Side-chain replacements in a minibinder against 6-carboxy-5,6,7,8-tetrahydropterin synthase

The chosen site on bacterial 6-carboxy-5,6,7,8-tetrahydropterin synthase mixes exposed backbone, histidines, hydrophobic side chains and positive charges. A binder must cover the nonpolar patches while satisfying the polar groups between them. Structures and binding changes alike were computed, with nothing measured at the bench.

Target sequence: MSYTIKIRQRFSAAHFLRSYKGKCESIHGHNYIVEVCLRGDKLKKIGLLYDFNEVKEAIKKILPDHQLLNKTLSFNPTCENLARYFYDKLKKNYPVTKVTVWETLDTGAEYEE

Starting 89-residue binder: GEEDDFEELIVLLFAGGGNVDFDVVFEALEGLSDEELEKLMEDFIEENNVSEEQVQKMRKKYQNNPKYQKLYRRFRRVYRRYRRRRRQQ

The predicted pose of the binder on its target:
Amino acid sequence: MSYTIKIRQRFSAAHFLRSYKGKCESIHGHNYIVEVCLRGDKLKKIGLLYDFNEVKEAIKKILPDHQLLNKTLSFNPTCENLARYFYDKLKKNYPVTKVTVWETLDTGAEYEE
Amino acid sequence: GEEDDFEELIVLLFAGGGNVDFDVVFEALEGLSDEELEKLMEDFIEENNVSEEQVQKMRKKYQNNPKYQKLYRRFRRVYRRYRRRRRQQ
């Protein structure tokens, strides 16, 4: 038996993507939504798996808000690559099971192991 | 000429848009050094298929956007420096 908690955070950033042949699309801005799922099987006495404010702060520290993602990251900043990047960063300190990144209300990607 | 080449580069950099207004793009690019802007421009310089219609469309779209005009002038200055350096090689 396990519990999953979900935390969403927003950030805005600019990026451009390279095609396989190396051509660049124009620079775009997005309002991203990042959802992080943590799993555990034991609640604290008060019924919490984690303090939401503590987790929110940890997520906020890694979000590249108002930056050019191509400078901040060493890879093509697709939603897929961002989801994995945030997963890897958060997994160091939290039992992350899944990270989802939405670049619009309609389109996003997620990474899970 | 050089000015026409720059106008094409500007179209390649900004012709598309995301779902945020230009303010997010402006703030992201304001955080870059001139050397980083030059490197960014190098990624776009090899594009070749920009029509005069696309150039005029871009000018009209942003003619009254002061943040775009500020970036345009900054990119133009960096581009001229880049071209001068290339001619010396």

All replacements were made in the binder, and each mutant was built from and compared with the running best, initially the starting design.

The mutant combining G16W, G17Q, A28H and F44L was a much poorer predicted binder. It could not be placed reliably on the target. Binder G16 had made a backbone hydrogen bond to target S26, and binder F44 had rested against target F16 and C24. Replacing two loop glycines may have restricted the backbone, although no single cause was isolated.

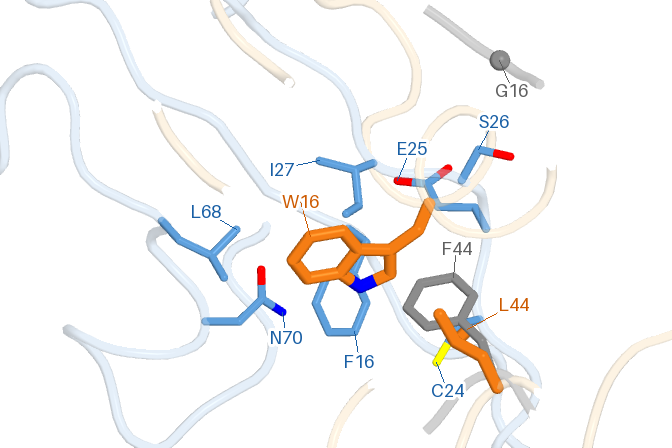
G16W and F44L laid onto the earlier pose near target F16, C24, S26 and I27, with old side chains gray, new ones orange and target residues blue. Only one of the repeated predictions is pictured each time, with dashes for its possible hydrogen bonds; the discussion ignores those that don't recur across predictions.

V20S strengthened the modelled interaction and became the running best. The loop valine had lain against target G29, H30 and N31, whereas serine met target H28 and hydrogen-bonded to the G29 backbone. Binder D21 gained a backbone-to-backbone bond with target G29 and a bond to N31. A small polar residue apparently suited this exposed backbone, outweighing packing lost at binder positions 27 to 29.

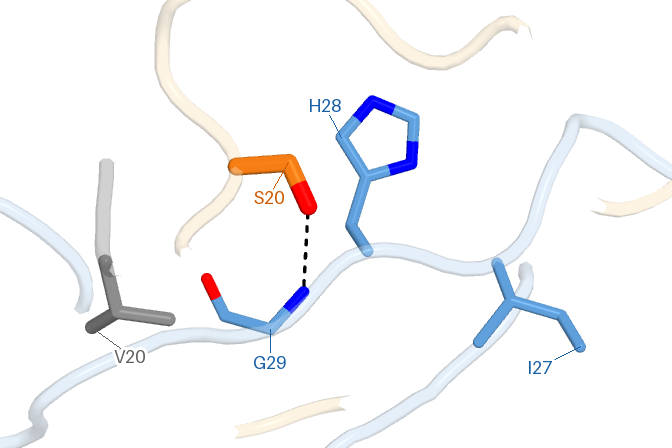
V20S near target I27, H28 and G29, with the old binder laid onto the new pose.

A15G left predicted binding essentially unchanged and was not kept. The loop alanine had only grazed target S26, and glycine made a backbone hydrogen bond to it without evident benefit.

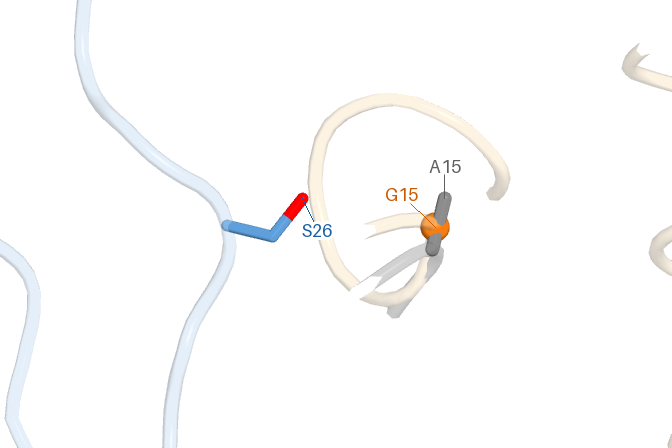
A15G beside target S26.

Together, L13M, D21N, A28I and D43E underperformed in silico. Binder M13 added packing on target I27, I28 reached a wider patch than alanine had, and E43 preserved the salt bridge to target R18. However, binder N21 lost the hydrogen bond to target N31, and binder L32 lost its packing on K71. These losses may have outweighed the gains.

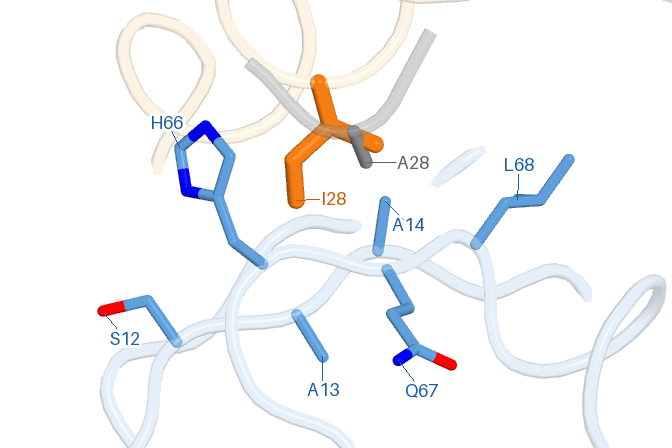
A28I among target A13, A14, H66, Q67 and L68.

With A15H, V24G, A28L and D43F, the modelled interaction became far weaker. No dependable pose emerged. Glycine removed the helix 2 side chain that had covered target S12, A13 and G29, and phenylalanine removed the charge paired with target R18. Either could have contributed.

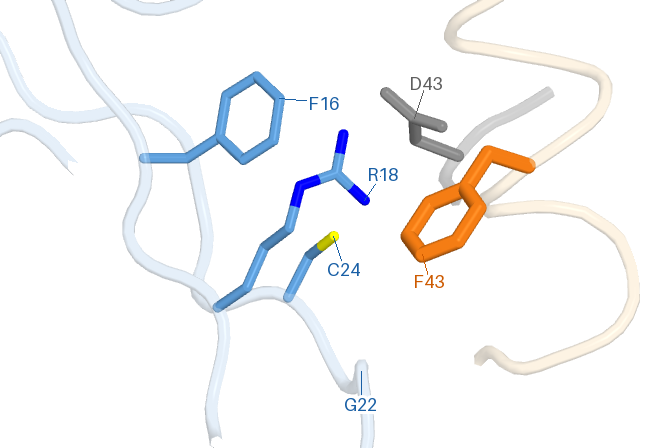
D43F laid onto the earlier pose near target F16, R18 and C24.

The V11L, S20H and L40V mutant underperformed severely in silico. Its position on the target was uncertain. Histidine may have been too bulky for the serine's place beside target H28 and G29, and valine too short for the hydrophobic patch of target F16, I27 and L68.

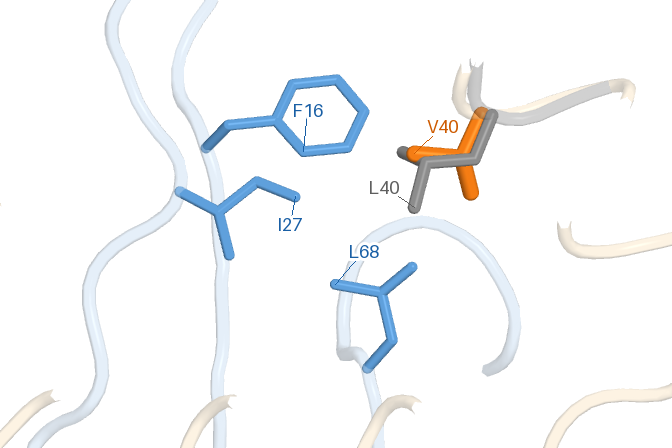
L40V beside target F16, I27 and L68.

Combining S20L, V24Q, E27T and E36Q gave a much poorer predicted binder, with no reliable pose. The replacements removed the serine hydroxyl near target G29, put a polar group in place of the valine packed on target A13, and neutralized the salt-bridge partner of target K71. Their effects could not be separated.

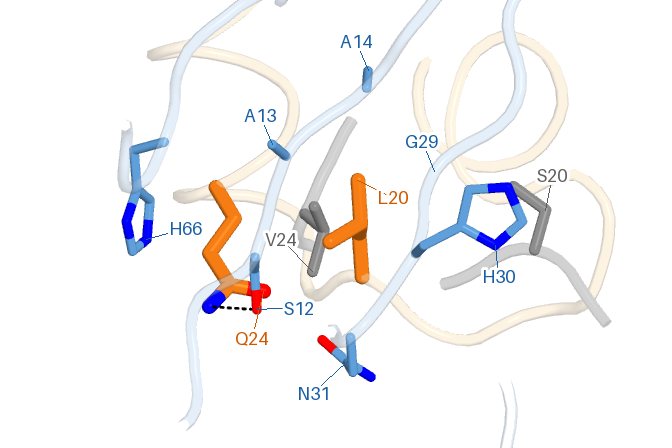
V24Q and S20L near target S12, A13, G29, H30 and N31.

A28T performed about as well as the running best in silico and was not retained. The helix 2 threonine added target A14 and L68 to alanine's contact with Q67, and binder E27 gained a hydrogen bond to target H66. The contacts did not explain the absence of a gain.

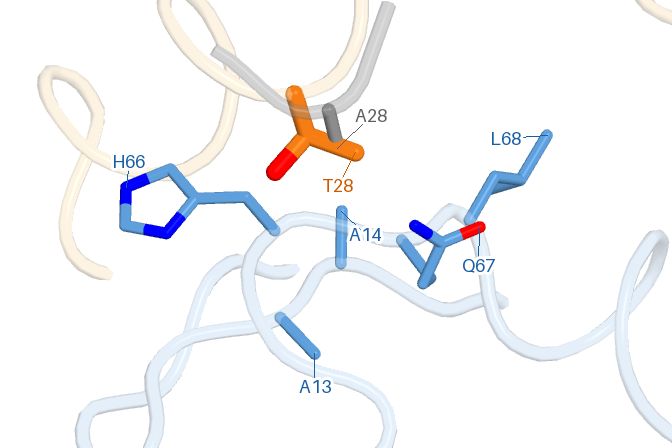
A28T near target A14, Q67 and L68.

G16S, D21N, L29V and L40F together greatly weakened the modelled interaction. The model found no convincing placement. Phenylalanine may have crowded the space that leucine filled against target F16, I27 and L68, while D21N again altered the binder's partner for target N31.

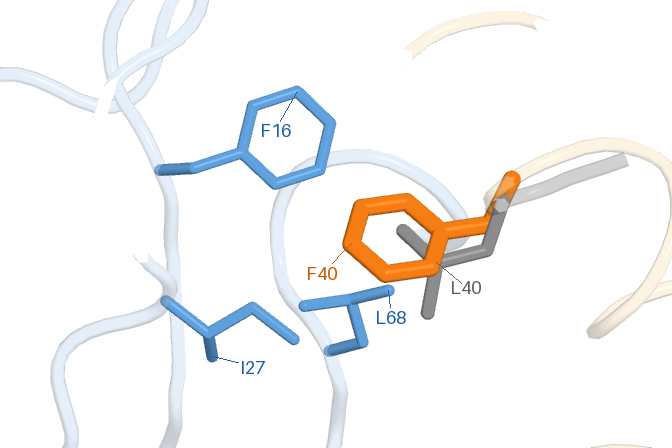
L40F beside target F16, I27 and L68.

S20N made no appreciable difference to predicted binding, and serine stayed. Asparagine reproduced both the packing on target H28 and the bond to the G29 backbone, suggesting that either small hydrogen-bond donor could serve.

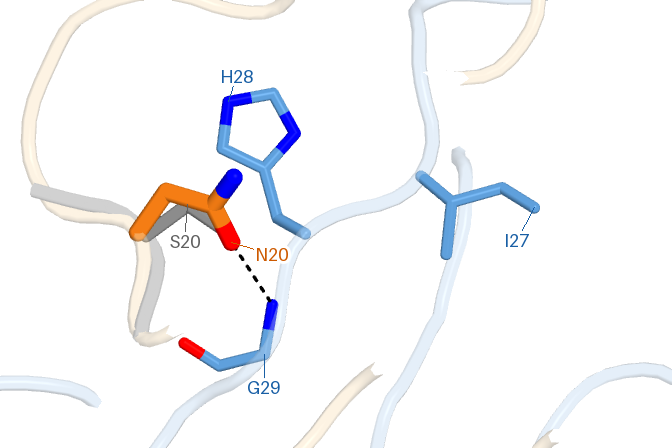
S20N near target I27, H28 and G29.

The mutant carrying F14L, S20D, D43S and Q63K was a poorer predicted binder. Binder D20 made no stable contact, and D21 lost its backbone bond to target G29. Unlike serine or asparagine, a charged aspartate side chain cannot donate a hydrogen bond, which may explain the disruption. Binder S43 also gave up the salt bridge to target R18, while position 63 remained outside the interface.

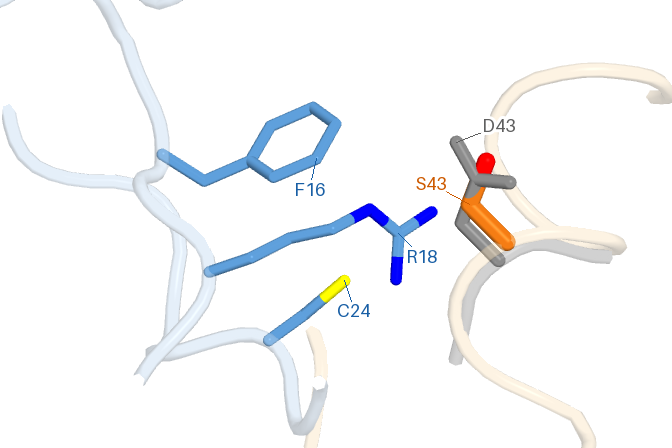
D43S near target F16, R18 and C24.

N19D, A28I and E47Q together outperformed the running best in silico, and all were carried forward. Binder I28 extended alanine's contact with target Q67 across A13, A14, H66 and L68. Binder Q47, replacing a glutamate with no stable contact, lay against target K23 and C24 and hydrogen-bonded to the C24 backbone. Binder D19 packed on target T104 but sat near the like-charged E103. The added coverage plausibly helped, although A28I had also appeared in a weaker combination.

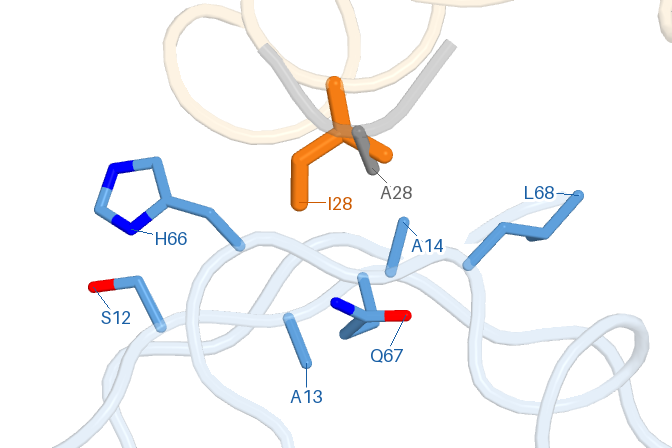
A28I beside target A13, A14, H66, Q67 and L68.

Predicted binding fell sharply with I28V, D43V and F44L. Binder V28 touched the same target residues as isoleucine, but V43 lost the salt bridge to target R18, and L44 lost phenylalanine's packing on target F16 and C24. Backbone bonding to target I27 shifted from binder L13 to L12, and binder Q47 lost its bond to C24. Weakened anchoring of helix 3 was a plausible cause.

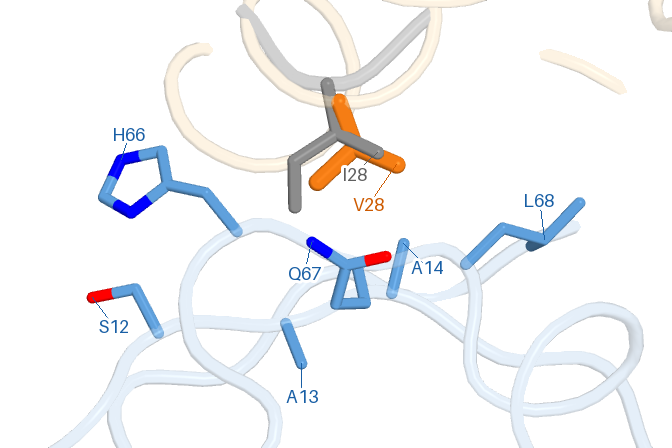
I28V beside target A13, A14, H66, Q67 and L68.

L12T, L13H, A15M and L32E produced a far poorer predicted binder. Binder H13 kept the backbone bond to target I27 but lacked leucine's packing there, and binder L40 also lost contact with I27. Binder E32 formed a salt bridge with target K71 as E36 lost its own, so the new charge only exchanged partners. The backbone bond from binder G16 to target S26 disappeared as well.

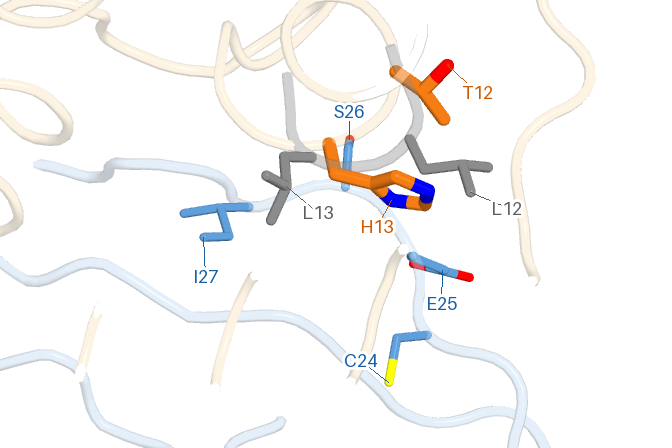
L13H and L12T near target C24, E25, S26 and I27.

The S20Q, D21R, L29V and Q47V mutant underperformed by a wide margin in silico. Its binding mode was unresolved. Longer side chains may not have fitted the binder loop along target H28, G29 and N31, and valine lacked the amide that could bond to the target C24 backbone.

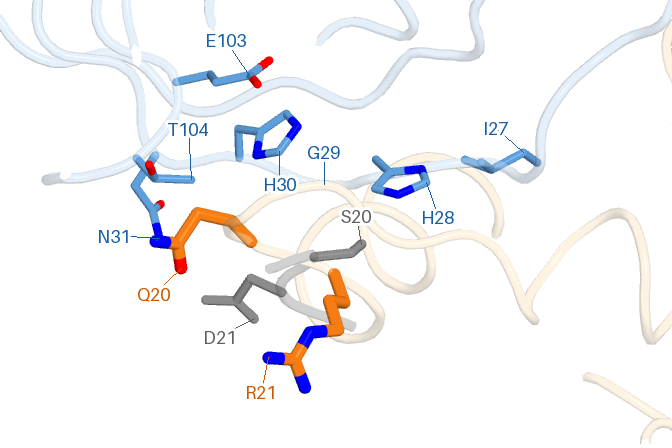
S20Q and D21R laid onto the earlier pose near target H28, G29, H30 and N31.

After L29T, E36L and D43A, the modelled interaction was much weaker, and no trustworthy pose remained. Binder L29 had only brushed target I27. The loss of both helix 3 carboxylates, which had paired with target K71 and R18, was therefore the likelier explanation.

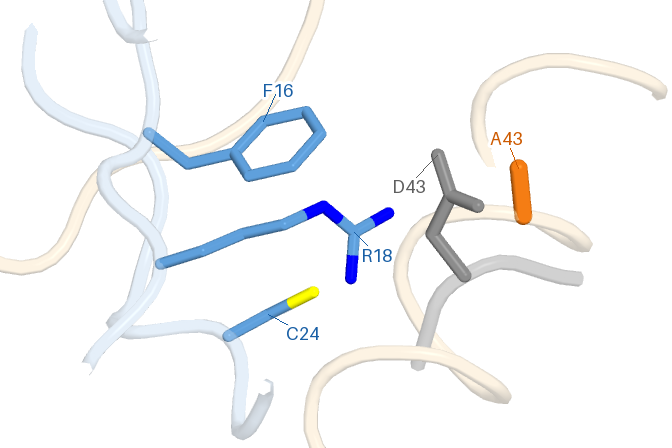
D43A laid onto the earlier pose near target F16, R18 and C24.

L12N, L13M, A15G and M58L gave a better predicted binder, which became the running best. Binder N12 made a backbone hydrogen bond to target S26, which leucine had scarcely touched, and M13 preserved both bonding and packing at target I27. Binder G17 gained a backbone bond to target H28, and F44 reached I27, while position 58 made no stable contact. Helix 1 and the following loop may have settled more closely, but no replacement could be credited alone. A15G had been neutral by itself, and L13M had featured in a weaker mutant.

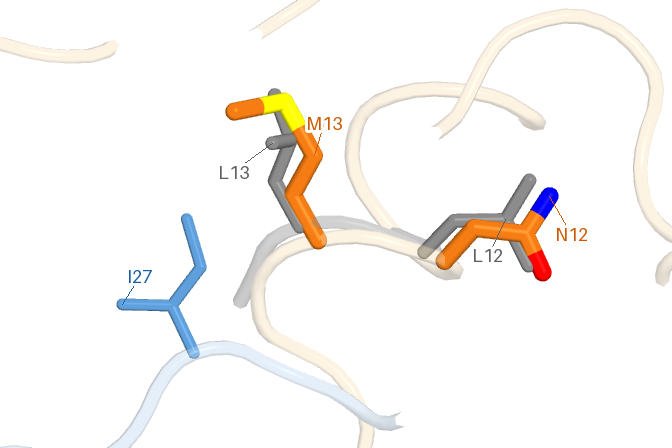
L13M and L12N near target I27.

The N12S, V24A and N48Q mutant was a far poorer predicted binder. Binder S12 kept the bond to target S26, but alanine at position 24 lost valine's packing on target S12, A13 and G29. Binder Q48 lost asparagine's hydrogen bond to target K23. Binder G17, D19 and S20 also lost contacts, suggesting that V24 had helped seat the loop.

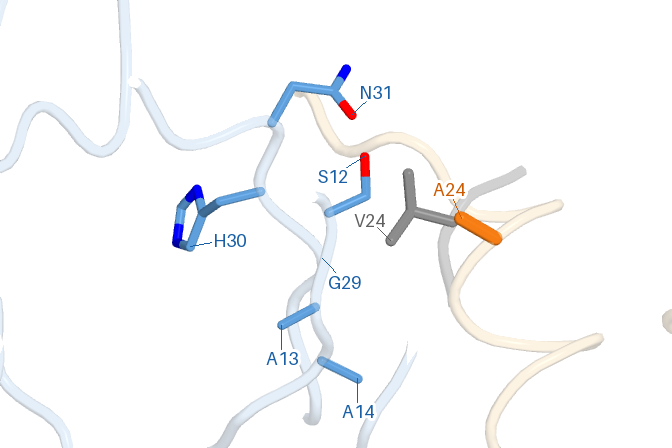
V24A near target S12, A13 and G29.

The best design overall carried L12N, L13M, A15G, N19D, V20S, A28I, E47Q and M58L. It was a far better predicted binder than the start, with a confidently modelled interface.

Final sequence: GEEDDFEELIVNMFGGGGDSDFDVVFEILEGLSDEELEKLMEDFIEQNNVSEEQVQKLRKKYQNNPKYQKLYRRFRRVYRRYRRRRRQQ

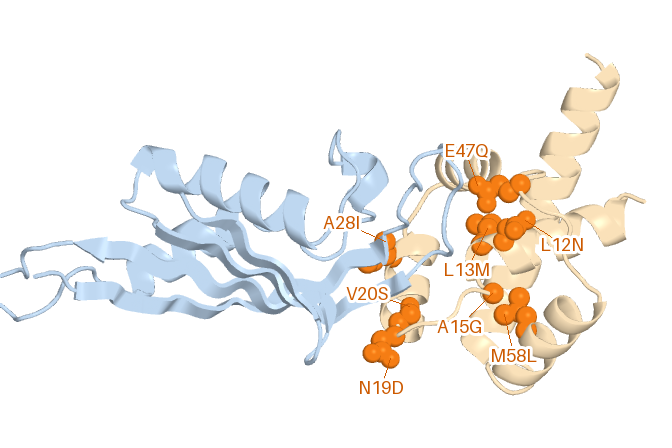
The final complex, with the target pale blue, the binder pale orange and side chains differing from the start shown as orange spheres.

The predictions favored a binder that followed target S26 to N31 with hydrogen bonds. This involved the backbone at binder positions 12 and 13, glycines at 16 and 17, a small neutral donor such as serine or asparagine at 20, and aspartate at 21. Hydrophobic packing came from leucine or methionine at 13 against target I27, V24 over target A13, I28 by target H66 to L68, and L40 and F44 on target F16 and I27. At the edges, the favored design paired binder E36 and D43 with target K71 and R18, and placed amides at 47 and 48 beside target C24 and K23.

The models disfavored mutants that crowded the binder loop, shrank V24 or F44, resized L40 or removed the helix 3 carboxylates. Most of that evidence came from combined replacements, and only V20S improved predicted binding on its own.